Researcher: One arginine, in a target loop, draws hydrogen bonds from both chains of this antibody Fv. The target is a secretion system C-terminal sorting domain-containing protein from Dyadobacter sp. 50-39.

Target sequence: MAVVGIEEQETAAPATDLFVSPNPNSGQFEVSFYLNKGEAAVLSVLDMRGNAHFRQTLSGEGIHRQKISLSNIPSGTYLVQIKRESGSTSTRTIILK

Starting Fv: VH: EVQLQQSGTVLARPGASVKMSCEASGYTGTNYVMHWVKQRPGQGLEWIGAIYPQTGRTSYIQKFKGKAKLTAVTSTTSVYMELSSLTNEDSAVYYCTLVDVETRESYWGQGTLVTVSA VL: EIVLTQSPVTLSVTPGDSVSLSCRASRDVRKYLHWFQQTSHESPRLLIKYASTRASGIPSRFSGSGSGTDFTLSINSVETEDFGMYFCQQTFGSYATFGGGTKLEIK

Backbone model:
Amino acid sequence: MAVVGIEEQETAAPATDLFVSPNPNSGQFEVSFYLNKGEAAVLSVLDMRGNAHFRQTLSGEGIHRQKISLSNIPSGTYLVQIKRESGSTSTRTIILK
Amino acid sequence: EVQLQQSGTVLARPGASVKMSCEASGYTGTNYVMHWVKQRPGQGLEWIGAIYPQTGRTSYIQKFKGKAKLTAVTSTTSVYMELSSLTNEDSAVYYCTLVDVETRESYWGQGTLVTVSA
Amino acid sequence: EIVLTQSPVTLSVTPGDSVSLSCRASRDVRKYLHWFQQTSHESPRLLIKYASTRASGIPSRFSGSGSGTDFTLSINSVETEDFGMYFCQQTFGSYATFGGGTKLEIK
């Protein structure tokens, strides 16, 4: 085996997608996404009835890691959404237990 | 001005299926969910379920699981509901309503009358 | 499923009267309680969202209060166009549900 060490998988390439972990979860999870220079976005957590359980405006270039804690809300399907000022929207489905 | 236009009156026989439509015009938001609601003559409102047209994700109250099926066409603002295995208990007006998740404002279609008779 | 019980079933009043309509939830729904009006042969329309916030274009004679399990819709000085059905809806539970409605009718 010619393993010389752990390589850095990615040094600078920004991801434009939305990542949520863990999923499923019990209302505590982390949302990761990238914002370009000069970009602002709104992070939301939505249920299937149209309610927002979390909403925050974010700005600043780079990777954002947002810890979210939702308590005493029903189990089921929820959507995590990033809506950028450019008009683009990224959405991920999460399952709350 | 936001308007929801629903498809026309349906006359159907027991056991058949019907598919009805709902299309929004004049809506400029980007975060919305469509709810579907049943109202039998002289009676109250029953929530059937919801769909996020942008993702296709659906939720149904237990009574309507297997009875109602919600779909959406992402290239338009059209949402559809199919009712299967019709009985006269399905005779009702069916409303679609668009709920803007940012403002929580809701907009209602004019309703689709479904009549099931032998 | 969360059951909403509305009372009274029917309320007969004269224009100019002030009234209160009750909606009681079988479980805590926080503030996720909305009020709708359905007059005549029209579709329902939103009056109050999140227990106490008036929807766009709704006259100030309509107000809502409450949280948890006990909610009230108040109409100060009922006008002739206010007669019709009033429904509460909760959206907190895994599925939305409506109350059975209160009919506001002219005495």
């Amino acid at each position: 085996m010619a393993v010389v060490g752990i390589e850095e998988q990615e040094t600078a390439a920004p991801a434009t997608d939305l990542f949520v972990s863990p999923n499923p979860n019990s209302g505590q999870f982390e949302v990761s996404f990238y914002l370009n220079k000069g970009e602002a976005a709104v992070l939301s957590v939505l249920d299937m009835r149209g309610n927002a359980h979390f909403r925050q405006t974010l700005s600043g270039e780079g990777i954002h890691r947002q810890k979210i804690s939702l308590s005493n809300i029903p189990s089921g399907t929820y959507l995590v959404q990033i809506k950028r000022e450019s008009g683009s929207t990224s959405t991920r489905t999460i399952i709350l237990k | 001005e936001v308007q929801l236009q629903q498809s026309g009156t349906v006359l159907a026989r027991p056991g058949a299926s019907v598919k009805m439509s709902c299309e929004a015009s004049g809506y400029t938001g980007t975060n919305y969910v469509m709810h579907w609601v049943k109202q039998r003559p002289g009676q109250g409102l029953e929530w059937i379920g919801a769909i996020y047209p942008q993702t296709g994700r659906t939720s149904y109250i237990q009574k309507f699981k297997g009875k109602a099926k919600l779909t959406a066409v992402t290239s338009t603002t059209s949402v559809y509901m199919e009712l299967s295995s019709l009985t006269n208990e399905d005779s009702a007006v069916y409303y679609c309503t668009l709920v803007d998740v940012e403002t929580r404002e809701s907009y209602w279609g004019q309703g689709t009358l479904v009549t099931v008779s032998a | 499923e969360i059951v909403l019980t509305q009372s009274p079933v029917t309320l007969s009043v004269t224009p100019g009267d002030s009234v209160s309509l009750s909606c009681r939830a079988s479980r805590d729904v926080r503030k996720y309680l909305h009020w709708f009006q359905q007059t005549s042969h029209e579709s329902p329309r939103l009056l109050i969202k999140y227990a106490s916030t008036r929807a766009s274009g709704i006259p100030s004679r309509f107000s809502g209060s409450g949280s948890g399990t006990d909610f009230t819709l108040s109409i100060n000085s009922v006008e002739t166009e206010d007669f019709g059905m009033y429904f509460c809806q909760q959206t907190f539970g895994s599925y939305a549900t409506f109350g059975g409605g209160t009919k506001l009718e002219i005495k």

Numbering is sequential along each chain, not by an antibody scheme. How is that arginine held?

Modeller: Every structure and outcome here is computed, not measured. The backbone of light residues 91 to 94 hydrogen-bonds to target Arg49, while heavy His35 bonds to the arginine's backbone. Nearby, heavy CDR2 covers target Leu46, Met48 and Leu79.

Researcher: Is light Thr91 to Arg, with light Ser94 to Asp, an upgrade?

Modeller: No, it's a large predicted downgrade. Originally both residues bond to target Arg49, and light Thr91 also to target Asn51. The mutant has no reliable placement, so I can only suspect that a second arginine crowds and repels the first.

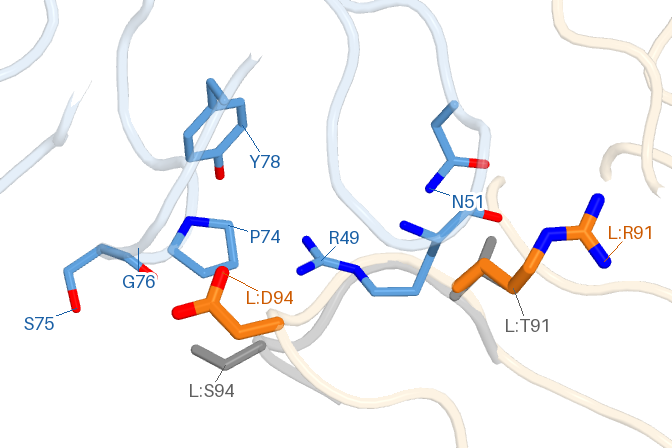
Light Thr91 to Arg and Ser94 to Asp near target Arg49, Asn51 and Ser75, overlaid on the earlier pose, with old side chains gray, new ones orange and target residues blue. Dashes in these pictures mark polar contacts in a single prediction; the description keeps to bonds found in a majority of the models.

Researcher: Does heavy Thr55 to Met, with light Phe92 to Ser, raise, lower or preserve binding?

Modeller: It lowers predicted binding sharply. Heavy Thr55 rests on target Thr91, and light Phe92 on target Ile73 and Pro74. Losing the ring may strip that hydrophobic cover, but the mutant's pose is too uncertain to tell.

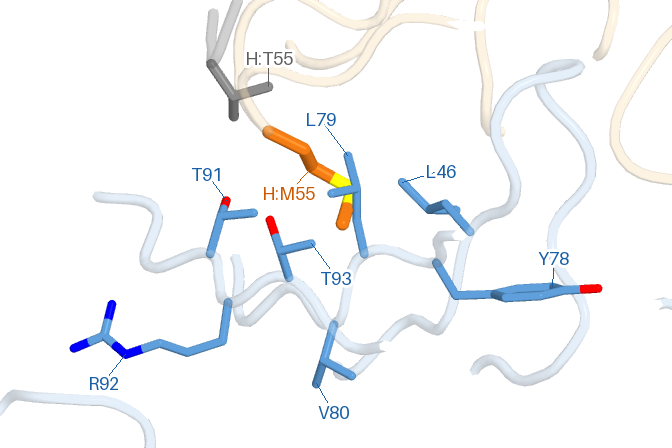
Heavy Thr55 to Met near target Leu79 and Thr91, overlaid on the earlier pose.

Researcher: Would heavy Thr55 to Ser, with light Arg30 to Tyr, be preferred?

Modeller: No, the starting design is expected to bind far better. Light Arg30 bonds to the backbone of target Ser71 and Asn72, which tyrosine might not manage. With no dependable pose, neither change can be singled out.

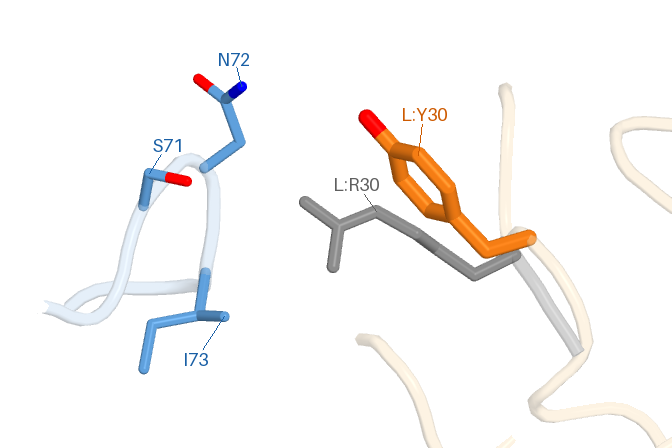
Light Arg30 to Tyr near target Ser71 and Asn72, overlaid on the earlier pose.

Researcher: How does heavy Thr55 to Ile, with heavy Arg57 to Asn, change binding?

Modeller: It boosts predicted binding greatly. Heavy Ile55 keeps the contact with target Thr91 and adds Leu79, plausibly a better hydrophobic match. Heavy Asn57, like the arginine, touches target Met48 and bonds to Thr93. Elsewhere, light Tyr50 gains a bond to target Asn51, and heavy Val101 loses one to target Arg55. Both changes carry forward as the current lead.

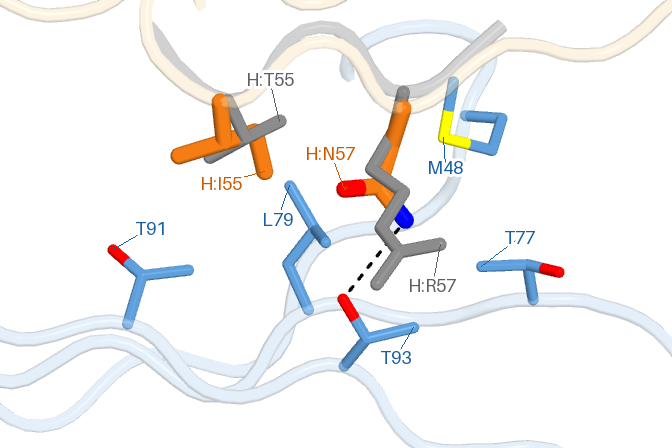
Heavy Arg57 to Asn and Thr55 to Ile beside target Met48, Leu79, Thr91 and Thr93.

Researcher: Is heavy Ile55 to Leu, with light Ala96 to Asn, a gain or a loss?

Modeller: A large loss, by prediction. The antibody shifts, and heavy Leu55 meets target Arg92 instead of Leu79 and Thr91. Heavy His35 trades its bond to the backbone of target Arg49 for one to Met48. Light residue 96 only grazes target Arg49 either way, and which change drives the shift is unclear.

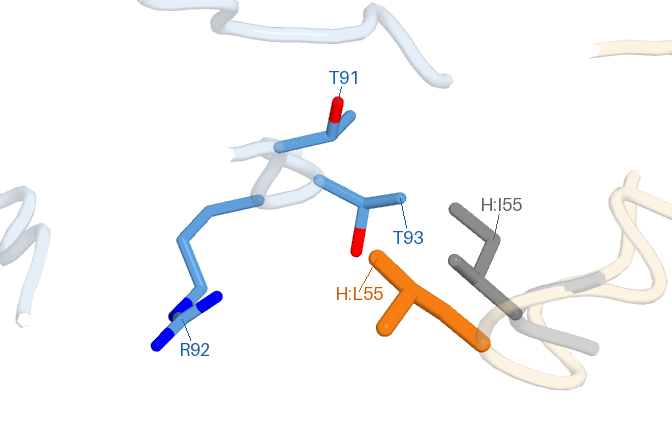
Heavy Ile55 to Leu near target Thr91 and Arg92, with the old binder overlaid on the new pose.

Researcher: Do heavy Glu102 to Tyr, heavy Arg104 to His and light Ser94 to Asn improve on the current lead?

Modeller: No, they're a steep modelled downgrade. The pose moves, and heavy Tyr102 merely lies against target Arg55, where glutamate forms a salt bridge. That lost charge pair is a plausible cause, since light Asn94 keeps the serine's bonds and heavy residue 104 has little contact in either form.

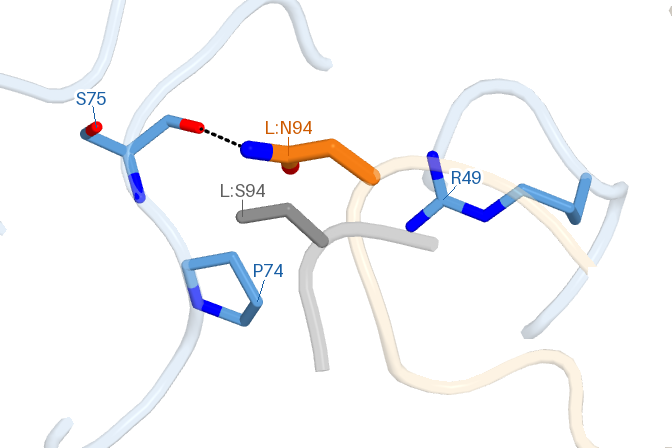
Light Ser94 to Asn beside target Arg49, Pro74 and Ser75.

Researcher: What do heavy Asn31 to His, heavy Ala50 to Phe and light Gly93 to Leu do to binding?

Modeller: They lower it a great deal in the prediction. In the current lead, heavy Asn31 bonds to target Gln81, heavy Ala50 brushes target Met48, and light Gly93 offers its backbone to target Arg49. All three grow, so crowding is possible, but no trustworthy pose emerges.

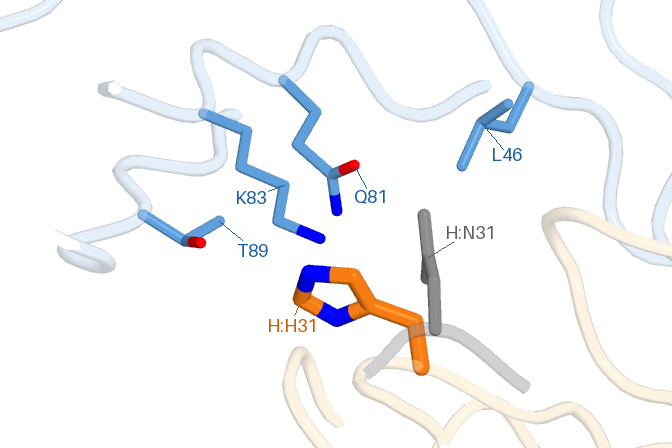
Heavy Asn31 to His near target Gln81 and Lys83, overlaid on the earlier pose.

Researcher: Would you favor heavy Thr30 to Ser, light Phe92 to Gly and light Ser94 to Val?

Modeller: No, the current lead is predicted to bind much better. Heavy Ser30 retains the bond to target Lys83, which points toward the light changes. Light Gly92 loses both the bond to target Arg49 and the packing on Pro74. Light Val94 does reach that proline but, lacking a hydroxyl, drops the bond to the backbone of target Ser75.

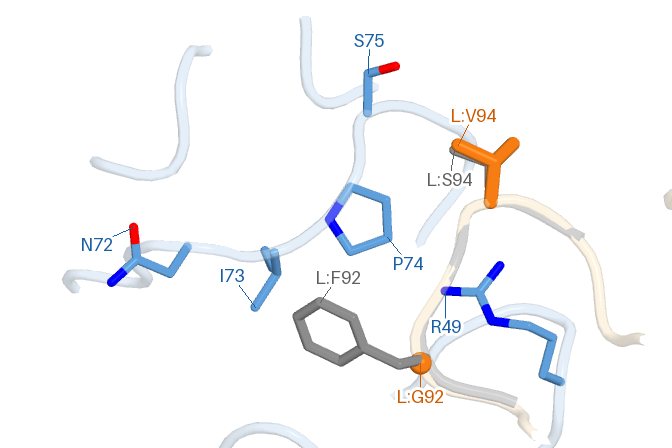
Light Ser94 to Val and Phe92 to Gly beside target Arg49, Pro74 and Ser75.

Researcher: What is the effect of heavy Val33 to Ser with light Ala96 to Gln?

Modeller: It erodes computed binding badly. In the current lead both positions only skim the target around Arg49, and the mutant has no convincing placement, so the contacts don't explain this.

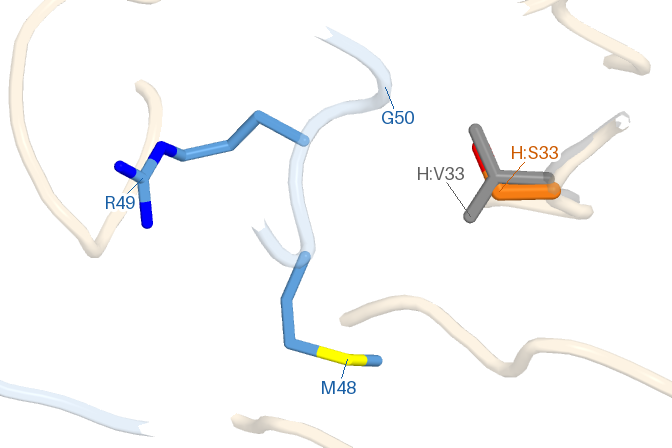
Heavy Val33 to Ser near target Met48, Arg49 and Gly50, overlaid on the earlier pose.

Researcher: Gain or loss for heavy Val33 to Phe with heavy Gln54 to Glu?

Modeller: A predicted gain. Heavy Phe33 lies against target Met48, Gly50 and Leu79, seemingly filling space that valine leaves open. Heavy Glu54 goes from no lasting contact to brushing target Gln81 and Thr89. Heavy Tyr52 switches its bond from the backbone of target Asp47 to Gln81, and heavy Ile55 eases off target Leu79. This pair joins the current lead.

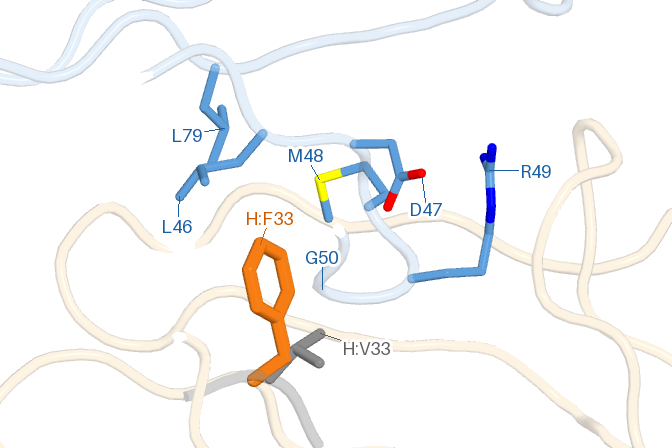
Heavy Val33 to Phe beside target Met48, Gly50 and Leu79.

Researcher: Are heavy Ala50 to Met, heavy Glu54 to Leu and light Tyr32 to Leu an upgrade?

Modeller: No, a major downgrade is predicted. Light Tyr32 covers target Asn51, while the two heavy residues make only glancing contact. A missing ring or crowding by target Met48 could matter, but the mutant's position is unresolved.

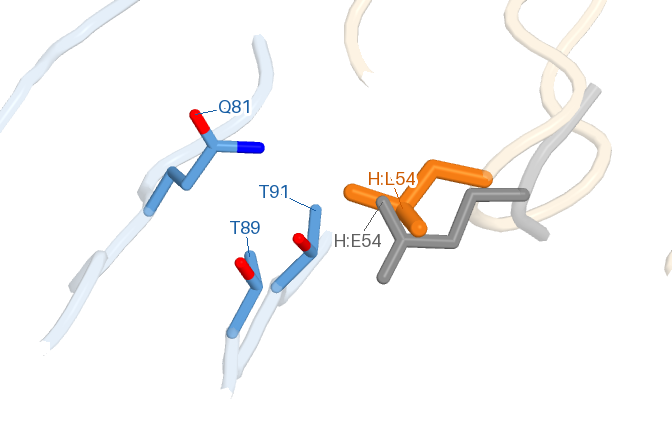
Heavy Glu54 to Leu near target Gln81 and Thr89, overlaid on the earlier pose.

Researcher: Which way do light Tyr32 to Ile, Tyr50 to Gly and Phe92 to Leu move binding?

Modeller: They lower predicted binding. Light Ile32 hardly reaches target Asn51, and light Gly50 loses the hydrogen bond to it. Light Leu92 keeps its backbone bond to target Arg49 but leaves Ile73 and Pro74. These loops seem to suit broad aromatic side chains.

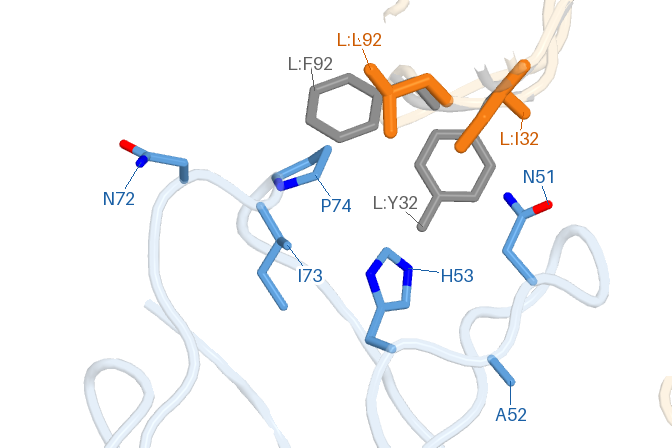
Light Phe92 to Leu and Tyr32 to Ile beside target Asn51, Ile73 and Pro74.

Researcher: Would heavy Thr30 to Glu, with heavy Asn57 to Ile, be preferred?

Modeller: No, neither it nor the current lead is expected to bind better. Heavy Glu30 turns a hydrogen bond with target Lys83 into a salt bridge, and heavy Ile57 adds target Leu79 to its Met48 contact. The contacts don't show why this brings no benefit. The current lead stays.

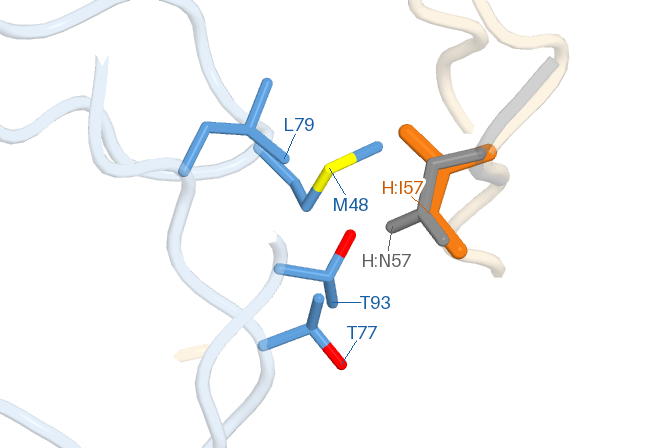
Heavy Asn57 to Ile beside target Met48 and Leu79.

Researcher: How do heavy Phe33 to Ile, heavy Ile55 to Ser and light Thr91 to His affect binding?

Modeller: They erode it severely in the model. Heavy Ile33 keeps target Met48 but loses Gly50 and Leu79, and heavy Ser55 only brushes target Thr91. Light His91 still touches target Arg49 but no longer bonds to it. The antibody slides, also breaking heavy-chain bonds to target Arg49, Gln81 and Lys83.

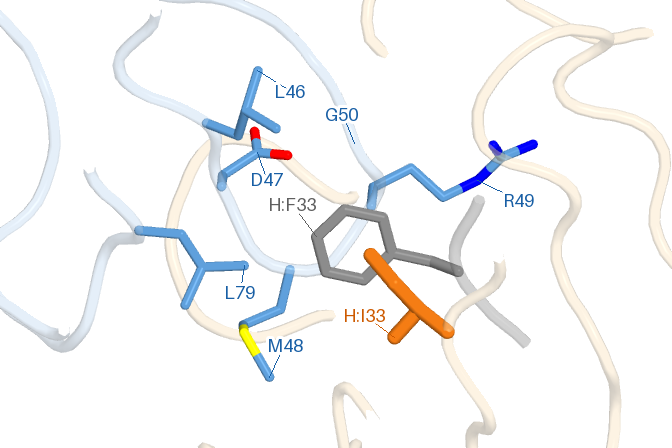
Heavy Phe33 to Ile beside target Met48, Gly50 and Leu79.

Researcher: Are heavy His35 to Trp, heavy Arg104 to Gln and light Phe92 to Trp a gain or a loss?

Modeller: Seemingly a wash for predicted binding. Light Trp92 keeps the phenylalanine's contacts and adds target His53 and Asn72, while heavy Gln104 gains a bond to the backbone of target Gly50. Heavy Trp35 gives up the histidine's bond to target Arg49, perhaps cancelling those additions. The current lead stands.

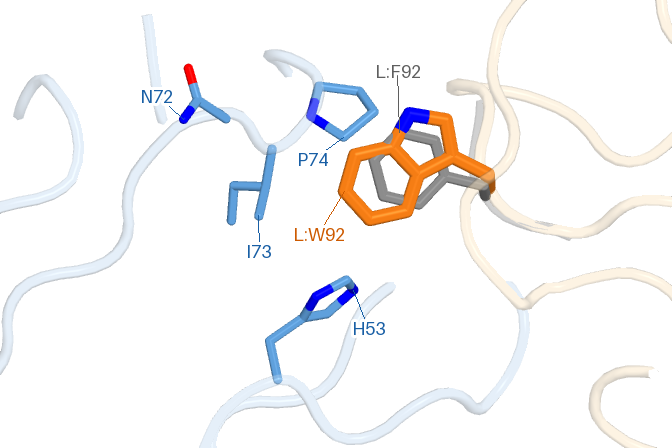
Light Phe92 to Trp beside target His53, Asn72, Ile73 and Pro74.

Researcher: Are heavy Asn57 to Glu, Thr58 to Asp and Arg104 to Tyr an upgrade?

Modeller: Yes, a predicted upgrade, and all three are kept. Heavy Glu57 extends from target Met48 to Thr77 and Leu79, and restores a bond to Thr93 that the current lead lacks. Heavy Tyr104, replacing an arginine with no stable contact, bonds to the backbone of target Arg49 and covers Gly50 and Asn51. Heavy residue 58 still just grazes target Met48. Reach at heavy 57 and 104 probably helps, though neither change is isolated.

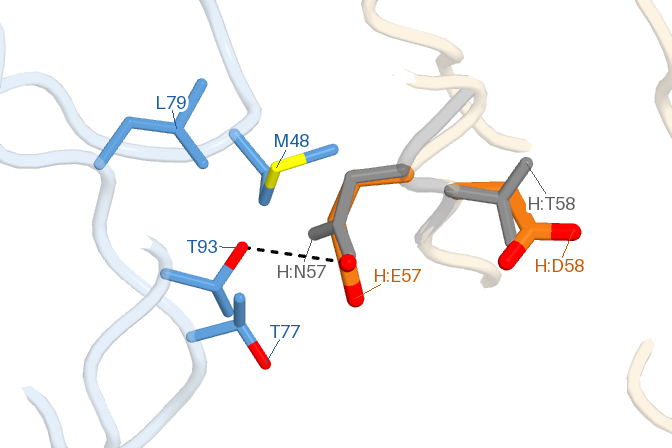
Heavy Asn57 to Glu and Thr58 to Asp beside target Met48, Thr77, Leu79 and Thr93.

Researcher: Which design is best overall?

Modeller: That mutant, with a confidently modelled interface and far better predicted binding than the start. It carries heavy Phe33, Glu54, Ile55, Glu57, Asp58 and Tyr104, with the light chain unchanged.

Final Fv: VH: EVQLQQSGTVLARPGASVKMSCEASGYTGTNYFMHWVKQRPGQGLEWIGAIYPEIGEDSYIQKFKGKAKLTAVTSTTSVYMELSSLTNEDSAVYYCTLVDVETYESYWGQGTLVTVSA VL: EIVLTQSPVTLSVTPGDSVSLSCRASRDVRKYLHWFQQTSHESPRLLIKYASTRASGIPSRFSGSGSGTDFTLSINSVETEDFGMYFCQQTFGSYATFGGGTKLEIK

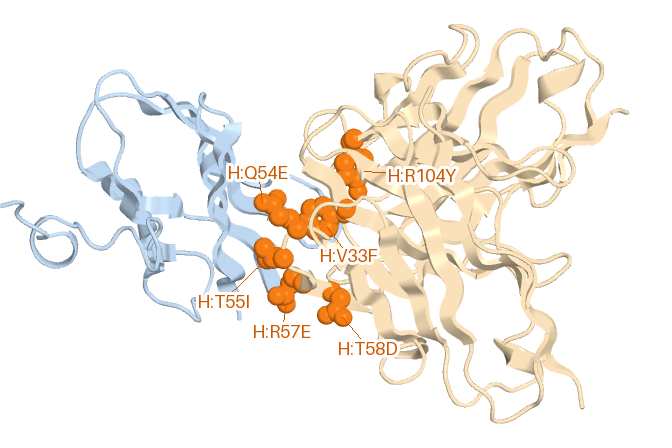
The whole final complex, target pale blue and antibody pale orange, with side chains that differ from the start as orange spheres.

Researcher: So what does this target want?

Modeller: The predictions favor enclosing target Arg49 with the backbone of light 91 to 94, heavy His35 and heavy Tyr104. They favor aromatics at heavy 33 against target Met48 and Leu79, at light 32 and 50 by target Asn51, and at light 92 over target Pro74. Heavy 55 suits isoleucine, and heavy 57 a side chain that can both pack and hydrogen-bond. Polar partners complete the site: heavy Glu102 for target Arg55, heavy Asn31 for target Gln81, and heavy Thr30 for target Lys83.

Because the changes come in groups, the warnings are inferences. The predictions argue against enlarging light 91, 93 or 96 or heavy 50, removing those aromatic rings, or giving up the salt bridge to target Arg55.